Designing a nanobody against a Serratia pesticin C-terminal domain protein

The target was a pesticin C-terminal domain-containing protein from Serratia, possibly just one domain of it. The binding site spanned helices and neighbouring loops, where arginines, lysine and histidines mixed with hydrophobic side chains.

Target sequence: MSEPTVERGKFTYDSEGNDSGKWNSRYLHWPEKHSGVTIGRGYDLKHRQREQVIRDLTGAGISQEKSELIAGGAKLTRDAARDFVRTHRGRVGEITIGQQILLFNRVYAEYERVAKRVYQRHAASESGYIPWDKLSSATREIITDMVYHGAAYIETYKSAARDNKEELINHIKENPRGDQKRRHDRINYLRNGK

Starting nanobody: EVQLVESGGGLVQPGGSLRLSCAASGFDFDDYALSWVRQAPGKGLEWVATIVPQFDSTDYVDSVQGRFTISRDNAKKSLYLQMNSLRAEDTAVYYCARSSWKYYDDPGAIDKRGQGTLVTVSS

Predicted structure:
């Protein structure tokens, strides 16, 4: 069977939503005041052009009609994003688990490329620098998650440069961008992961 | 080394215009959200405007929407704020800042800012 699977970034995938109950991320949602209109696992429309949204959603196998309806939320912020979700959630309905995974894999790969490039830009001057491809997978995944979530600083990359988990953990503790639960989850992942 | 240097502030009458500039160096200009924040006398920092270069997207605080325009020149690594229809309440020190693509409207999310340029709007 060729059903889509989460290729990389399971930590980020799990952090960006769930598949059941009232808070199912396969419906339109507005996670918090800094978010735009969101669908799936952190696919945030706040900075995306309508045309880009349609391409990304149809590329994930979502119908043209549903993609156009969702794309009406492109670039909306704050109260406008909240109001769009409230008025359109029922009309849009849900995307499938497979569509959510395809959309996530597409977006995660983009952020992973950004994370790698920016890491190499800013960490390479650090004593004991370890190239991206030689970092532990947990360190790469947490850097990428911080980029995906909008929580990364330049110091994030420098703190990761030696693959010393405690250096990155201390950075996360000292630099509180994003929600506290996600920061705690990142720290636990670094301590317990491989 | 990351540097942000603001210029273009001054004294202007209500209804007037100013153009602020910010010269940036030491980072890939395209990788970061760039913001203007301001601090009025005796007050805290207030977010004013943000441009997110990767998405070519802008956002503004409600009080300046339609009057201020944020823009950038990637070749010159420069950020600009065109301020029109200035009001007395726009009087502040204006800072150029590097920020988050998501959390830019929270001044606590700034990772680097310049020394500021003073704008005074007075008769």
């Amino acid at each position: 069977m060729s059903e889509p699977t989460v290729e990389r970034g399971k930590f980020t995938y799990d952090s960006e939503g769930n598949d059941s109950g009232k808070w199912n991320s396969r419906y339109l949602h507005w996670p918090e005041k800094h978010s735009g209109v969101t669908i799936g696992r952190g696919y945030d429309l706040k900075h995306r052009q309508r045309e880009q949204v349609i391409r990304d959603l149809t590329g994930a196998g979502i119908s043209q009609e549903k993609s156009e309806l969702i794309a009406g939320g492109a670039k909306l912020t704050r109260d406008a994003a909240r109001d769009f979700v409230r008025t359109h959630r029922g009309r849009v309905g849900e995307i499938t688990i497979g569509q959510q995974i395809l959309l996530f894999n597409r977006v995660y790969a983009e952020y992973e490329r950004v994370a790698k490039r920016v890491y190499q830009r800013h960490a390479a001057s650090e004593s004991g620098y370890i190239p991206w491809d030689k970092l532990s997978s947990a360190t790469r995944e947490i850097i990428t998650d911080m980029v995906y979530h909008g929580a990364a600083y330049i110091e994030t990359y420098k703190s990761a440069a030696r693959d010393n988990k405690e250096e990155l953990i201390n950075h996360i503790k000292e630099n509180p961008r994003g929600d506290q639960k996600r920061r705690h989850d990142r720290i636990n992942y670094l301590r317990n992961g491989k | 080394e990351v540097q942000l240097v603001e210029s273009g502030g001054g004294l202007v009458q209500p209804g007037g215009s100013l153009r602020l500039s910010c010269a940036a160096s030491g980072f890939d200009f395209d990788d970061y959200a760039l913001s203007w924040v301001r601090q009025a006398p005796g007050k805290g920092l207030e977010w004013v405007a943000t441009i997110v270069p990767q998405f070519d997207s802008t956002d503004y605080v409600d009080s300046v929407q339609g009057r201020f325009t944020i823009s950038r020149d990637n070749a010159k690594k420069s950020l600009y704020l065109q301020m029109n229809s200035l009001r007395a309440e726009d009087t502040a020190v204006y800072y150029c800042a590097r920020s988050s693509w998501k959390y830019y409207d929270d001044p606590g999310a700034i990772d680097k800012r310049g020394q500021g340029t003073l704008v005074t709007v007075s008769s």

Every structure and binding effect described here was computed, not measured. Numbering runs sequentially along each chain and follows no antibody scheme.

At the start, the binder's CDR1 faced target R117, V118, R121 and H122, CDR2 lay against target H47, and CDR3 reached the loops around target H34, G150 and R177. Each mutant was made from the current lead, initially the starting nanobody, and compared with it.

The first mutant combined S100Y and Y103G in CDR3 and was expected to reduce affinity sharply. S100 had hydrogen-bonded to the backbone of target G150, while Y103 had bonded to target H149 and nestled among H34, G150, R177 and G178. The mutant could not be placed reliably. Crowding at 100, loss of the ring at 103, or both may have been responsible.

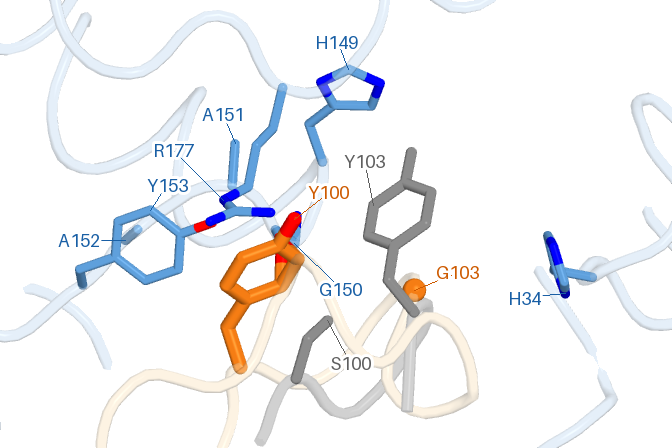
S100Y and Y103G near target H34, H149, G150 and R177, with old side chains gray, new ones orange and target residues blue. Each close-up shows one of several predicted models, with close polar atoms joined by dashes; the discussion ignores those that don't recur across predictions.

S57R in CDR2 also brought a large predicted drop in affinity. The serine had touched and hydrogen-bonded to target H47, and no dependable binding arrangement emerged with arginine. A long, positive side chain plausibly fitted badly near target K46, R48 and K75.

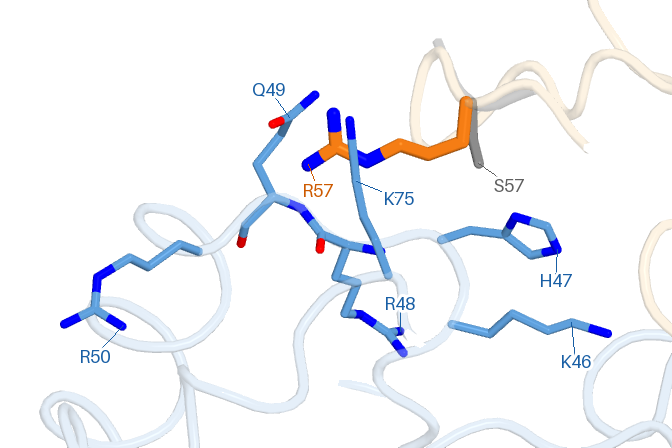
S57R laid onto the earlier design's pose, near target K46, H47, R48 and K75.

Q54S, also in CDR2, was expected to reduce affinity. Glutamine had only grazed target V114, and serine made no lasting contact at all. In CDR3, S100 lost touch with target R177 and Y103 with target G178, so shortening this side chain may have shifted the wider fit.

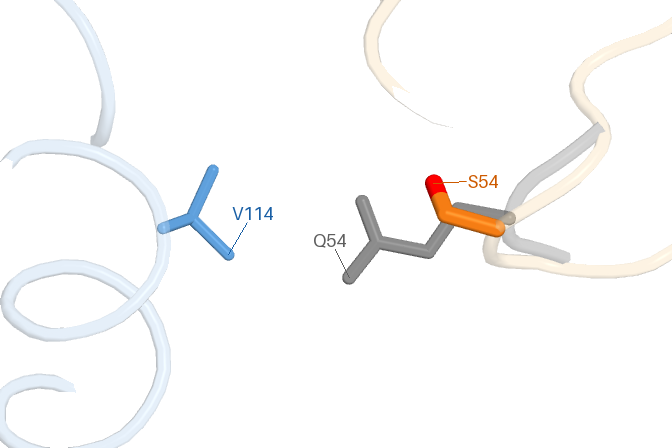
Q54S beside target V114.

Pairing Y32H in CDR1 with Q54M in CDR2 was expected to enhance affinity. Histidine stayed against target I154 but gave up the tyrosine's hydrogen bond to target H122. Methionine settled onto target V114, a hydrophobic surface that probably suited it better than glutamine or serine. Neither swap was tested alone, so the credit could not be divided. Both went into the current lead.

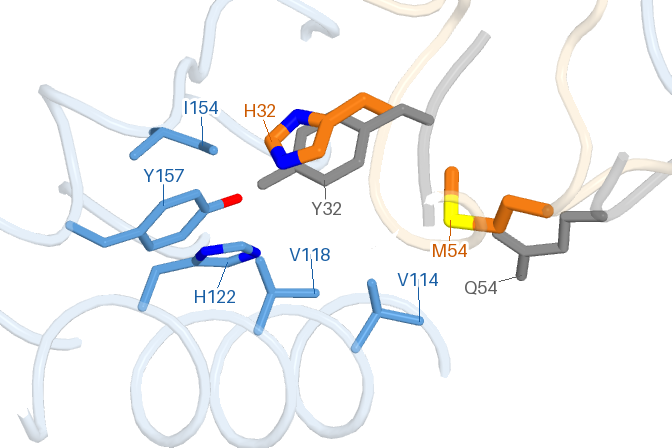
Y32H and Q54M with target V114, H122 and I154.

With D31T in CDR1, predicted affinity fell. The aspartate had formed salt bridges with target R117 and R121 and a hydrogen bond to H122. Threonine kept only the contact with target V118, suggesting that negative charge mattered beside this basic helix.

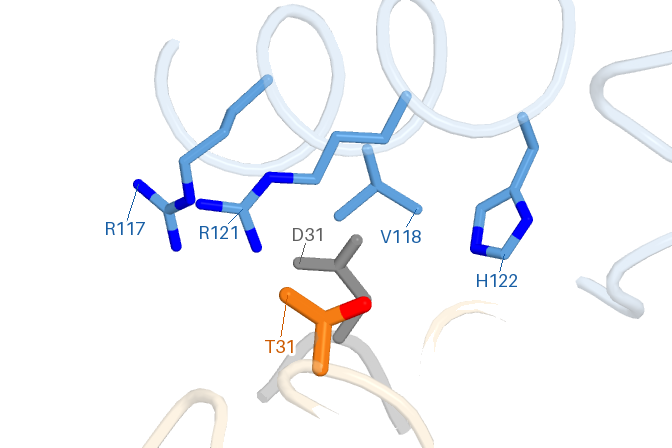
D31T with target R117, V118, R121 and H122.

The CDR3 swap D111E was expected to enhance affinity. Aspartate had simply rested against target Y153. Glutamate kept that contact and added a hydrogen bond to the backbone of target I154 and a salt bridge with R177, presumably because its extra methylene carried the same charge farther. E111 joined the current lead.

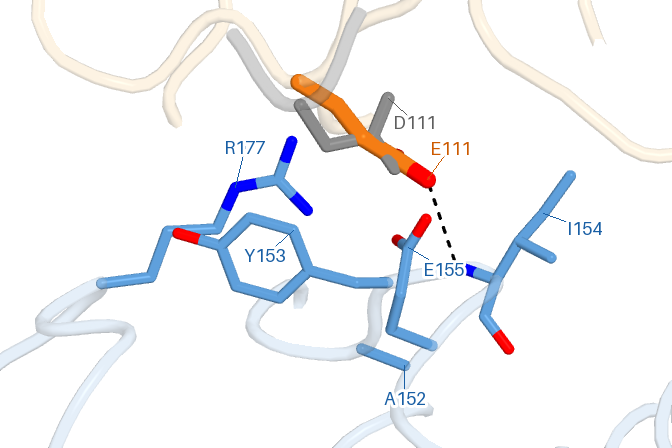
D111E with target Y153, I154 and R177.

Together, D56Y in CDR2 and Y103F in CDR3 were expected to reduce affinity. Position 56 made no consistent contact with either side chain. Phenylalanine occupied much the same niche as Y103 but could not make its hydrogen bonds to target E32 and H149. The missing hydroxyl was a likely cause, although an indirect effect of D56Y could not be excluded.

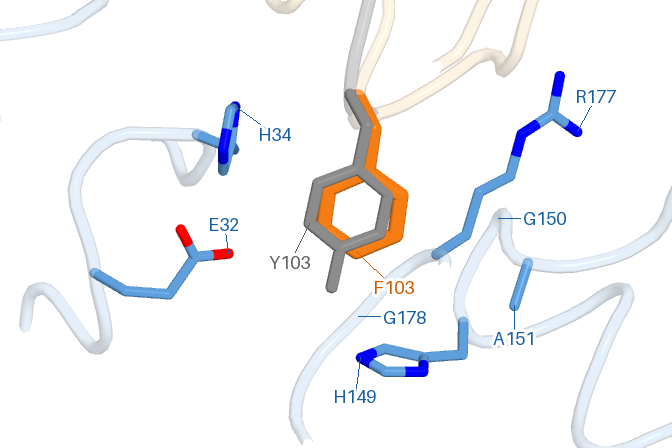
Y103F among target E32, H34, H149 and G150.

F29D in CDR1 raised predicted affinity. The phenylalanine had not engaged the target steadily, whereas aspartate lay against target V118 and H122, hydrogen-bonded to H122 and formed a salt bridge with R121. Binder D28 lost its own bridge to that arginine, while binder D30 gained one to target R117. The loop appeared to have resettled along the basic helix, and this mutant became the current lead.

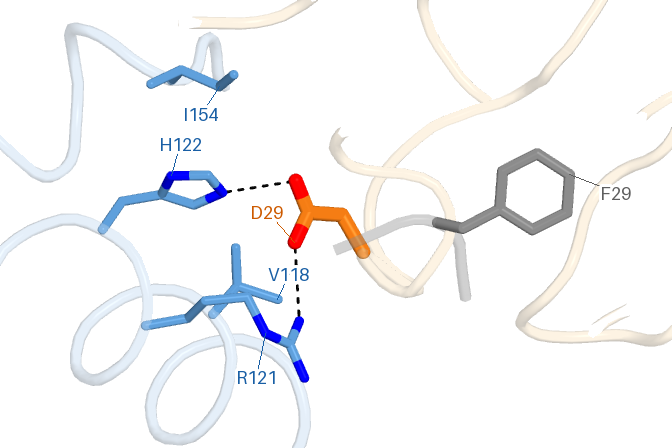
F29D, with the old binder laid onto the new pose, near target V118, R121 and H122.

Next door, D30E left expected affinity about the same. Glutamate preserved the salt bridge to target R117, added another to R121 and touched V114. The extra contacts did not explain the flat result, and the current lead kept D30.

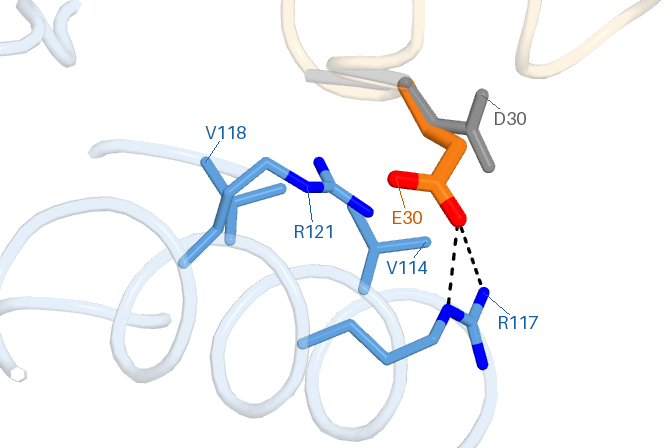
D30E with target V114, R117 and R121.

The CDR1 mutant D31L was expected to reduce affinity. In the current lead, D31 sat against target V118, V147 and Y157 and hydrogen-bonded to Y157. Leucine turned to target Y111 and V114 instead, while binder D29 lost target H122 and binder D30 lost its bridge to R117. Other salt bridges formed, but apparently did not make up for the disturbed loop.

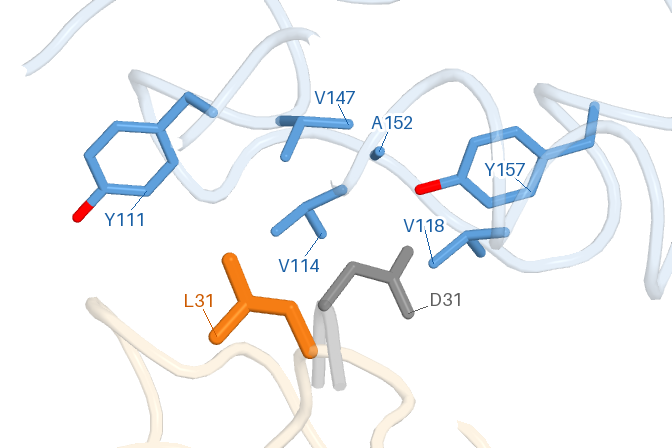
D31L among target Y111, V114, V118, V147 and Y157.

Combining F55E in CDR2 with E111R in CDR3 was expected to reduce affinity greatly. F55 had lain against target H47, R48 and Y111, and glutamate abandoned them for target Q49. The new arginine still touched target Y153 but traded the backbone bond to I154 for a hydrogen bond to N175. Losing an aromatic surface and bringing positive charge near target R177 could both have hurt.

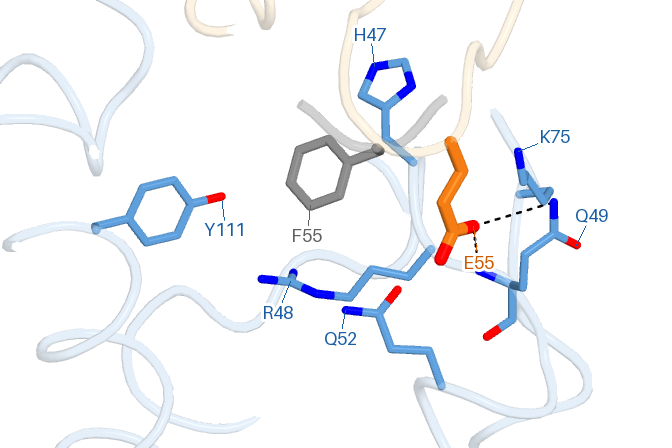
F55E near target H47, R48, Q49 and Y111.

A mutant carrying F55W and S57Q, both in CDR2, had lower predicted affinity. Tryptophan retained target H47 and Y111 but not R48, and glutamine hydrogen-bonded to the backbone of target K46 where serine had bonded to H47. CDR1 also lost contacts with target H122 and R117. The added bulk may have nudged the nanobody aside, though neither swap could be singled out.

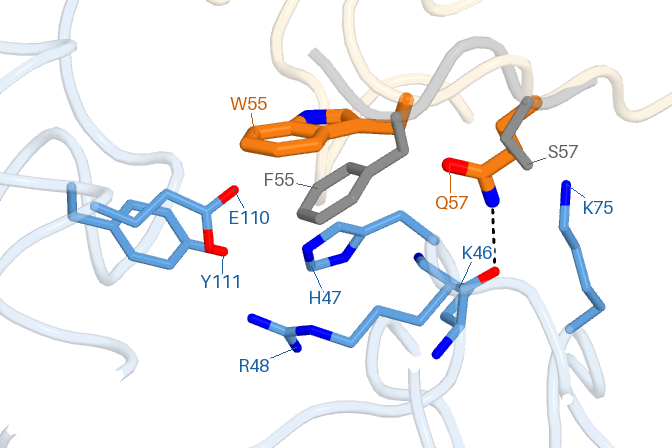
F55W and S57Q with target K46, H47, R48 and Y111.

D31R in CDR1 plus F55Y in CDR2 was likewise expected to reduce affinity. Arginine hydrogen-bonded to target Y111 and the backbone of Y148, giving up the aspartate's contacts with V118 and Y157. The new tyrosine also bonded to target Y111 but lost R48. The new bonds seemingly did not repay those losses, and either swap could have been at fault.

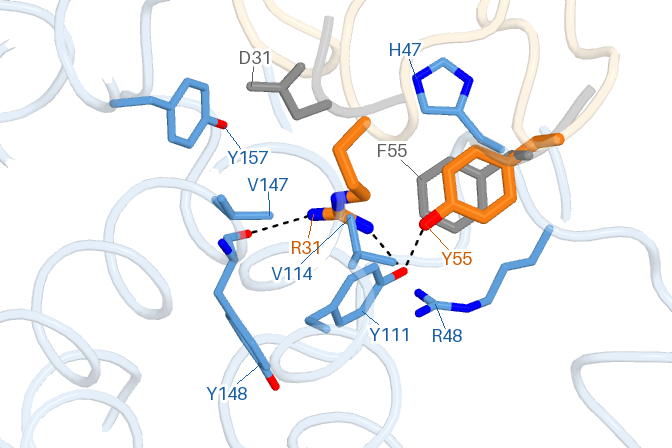
D31R and F55Y with target H47, R48, Y111, Y148 and Y157.

For S57D in CDR2, predicted affinity was essentially unchanged. Aspartate maintained the hydrogen bond to target H47 and added a salt bridge with K75. Losses elsewhere may have cancelled that gain, including the bridge from binder D59 to target K46 and the contact of binder M54 with target V114. The current lead kept serine.

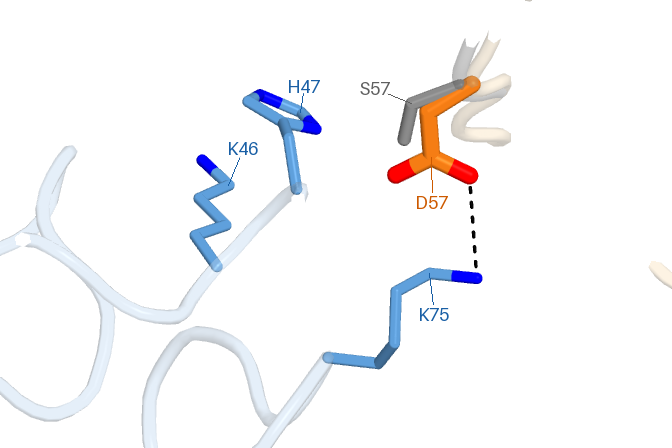
S57D with target K46, H47 and K75.

F55D in CDR2 was expected to reduce affinity. Aspartate touched only target H47, whereas the ring had also covered R48 and Y111, and neighbouring binder M54 came away from target Y111 and V114. Even beside an arginine, this position seemed to need the phenyl ring's shape more than a negative charge.

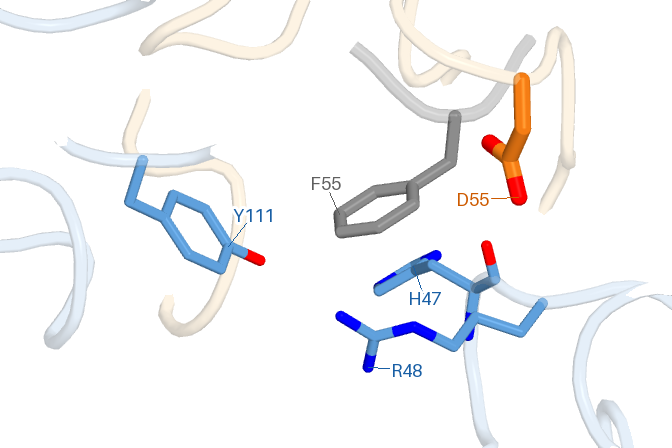
F55D with target H47, R48 and Y111.

The best design overall carried F29D, Y32H, Q54M and D111E, which together were expected to enhance affinity greatly over the starting nanobody. Its interface was modelled with confidence.

Final nanobody: EVQLVESGGGLVQPGGSLRLSCAASGFDDDDHALSWVRQAPGKGLEWVATIVPMFDSTDYVDSVQGRFTISRDNAKKSLYLQMNSLRAEDTAVYYCARSSWKYYDDPGAIEKRGQGTLVTVSS

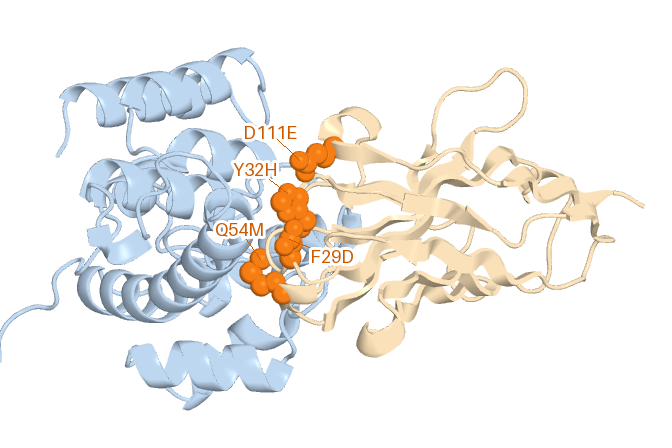
The whole final complex, with the target pale blue, the binder pale orange and the side chains that differ from the start as orange spheres.

Against this target, the predictions favored an acidic CDR1, with binder D29 and D30 pairing with target R121 and R117, and binder D31 bonding to target Y157. Position 30 accepted either acid, but every mutant that replaced D31 fared worse. In CDR2 they favored methionine at 54, which arrived together with H32 in CDR1, against target Y111 and V114. Phenylalanine was preferred at 55, and a small hydrogen-bonding residue, serine or aspartate, at 57 beside target H47.

In CDR3, the favored design kept a small serine at 100 and tyrosine with its hydroxyl at 103, although both were changed only in double mutants, and it preferred the reach of glutamate at 111. Binder W101 against target H47 and binder K102 paired with target E32 also carried the interface, but were never varied. The predictions argued against trading the rings at 55 and 103 for small or charged side chains, and against adding arginine opposite this already basic surface.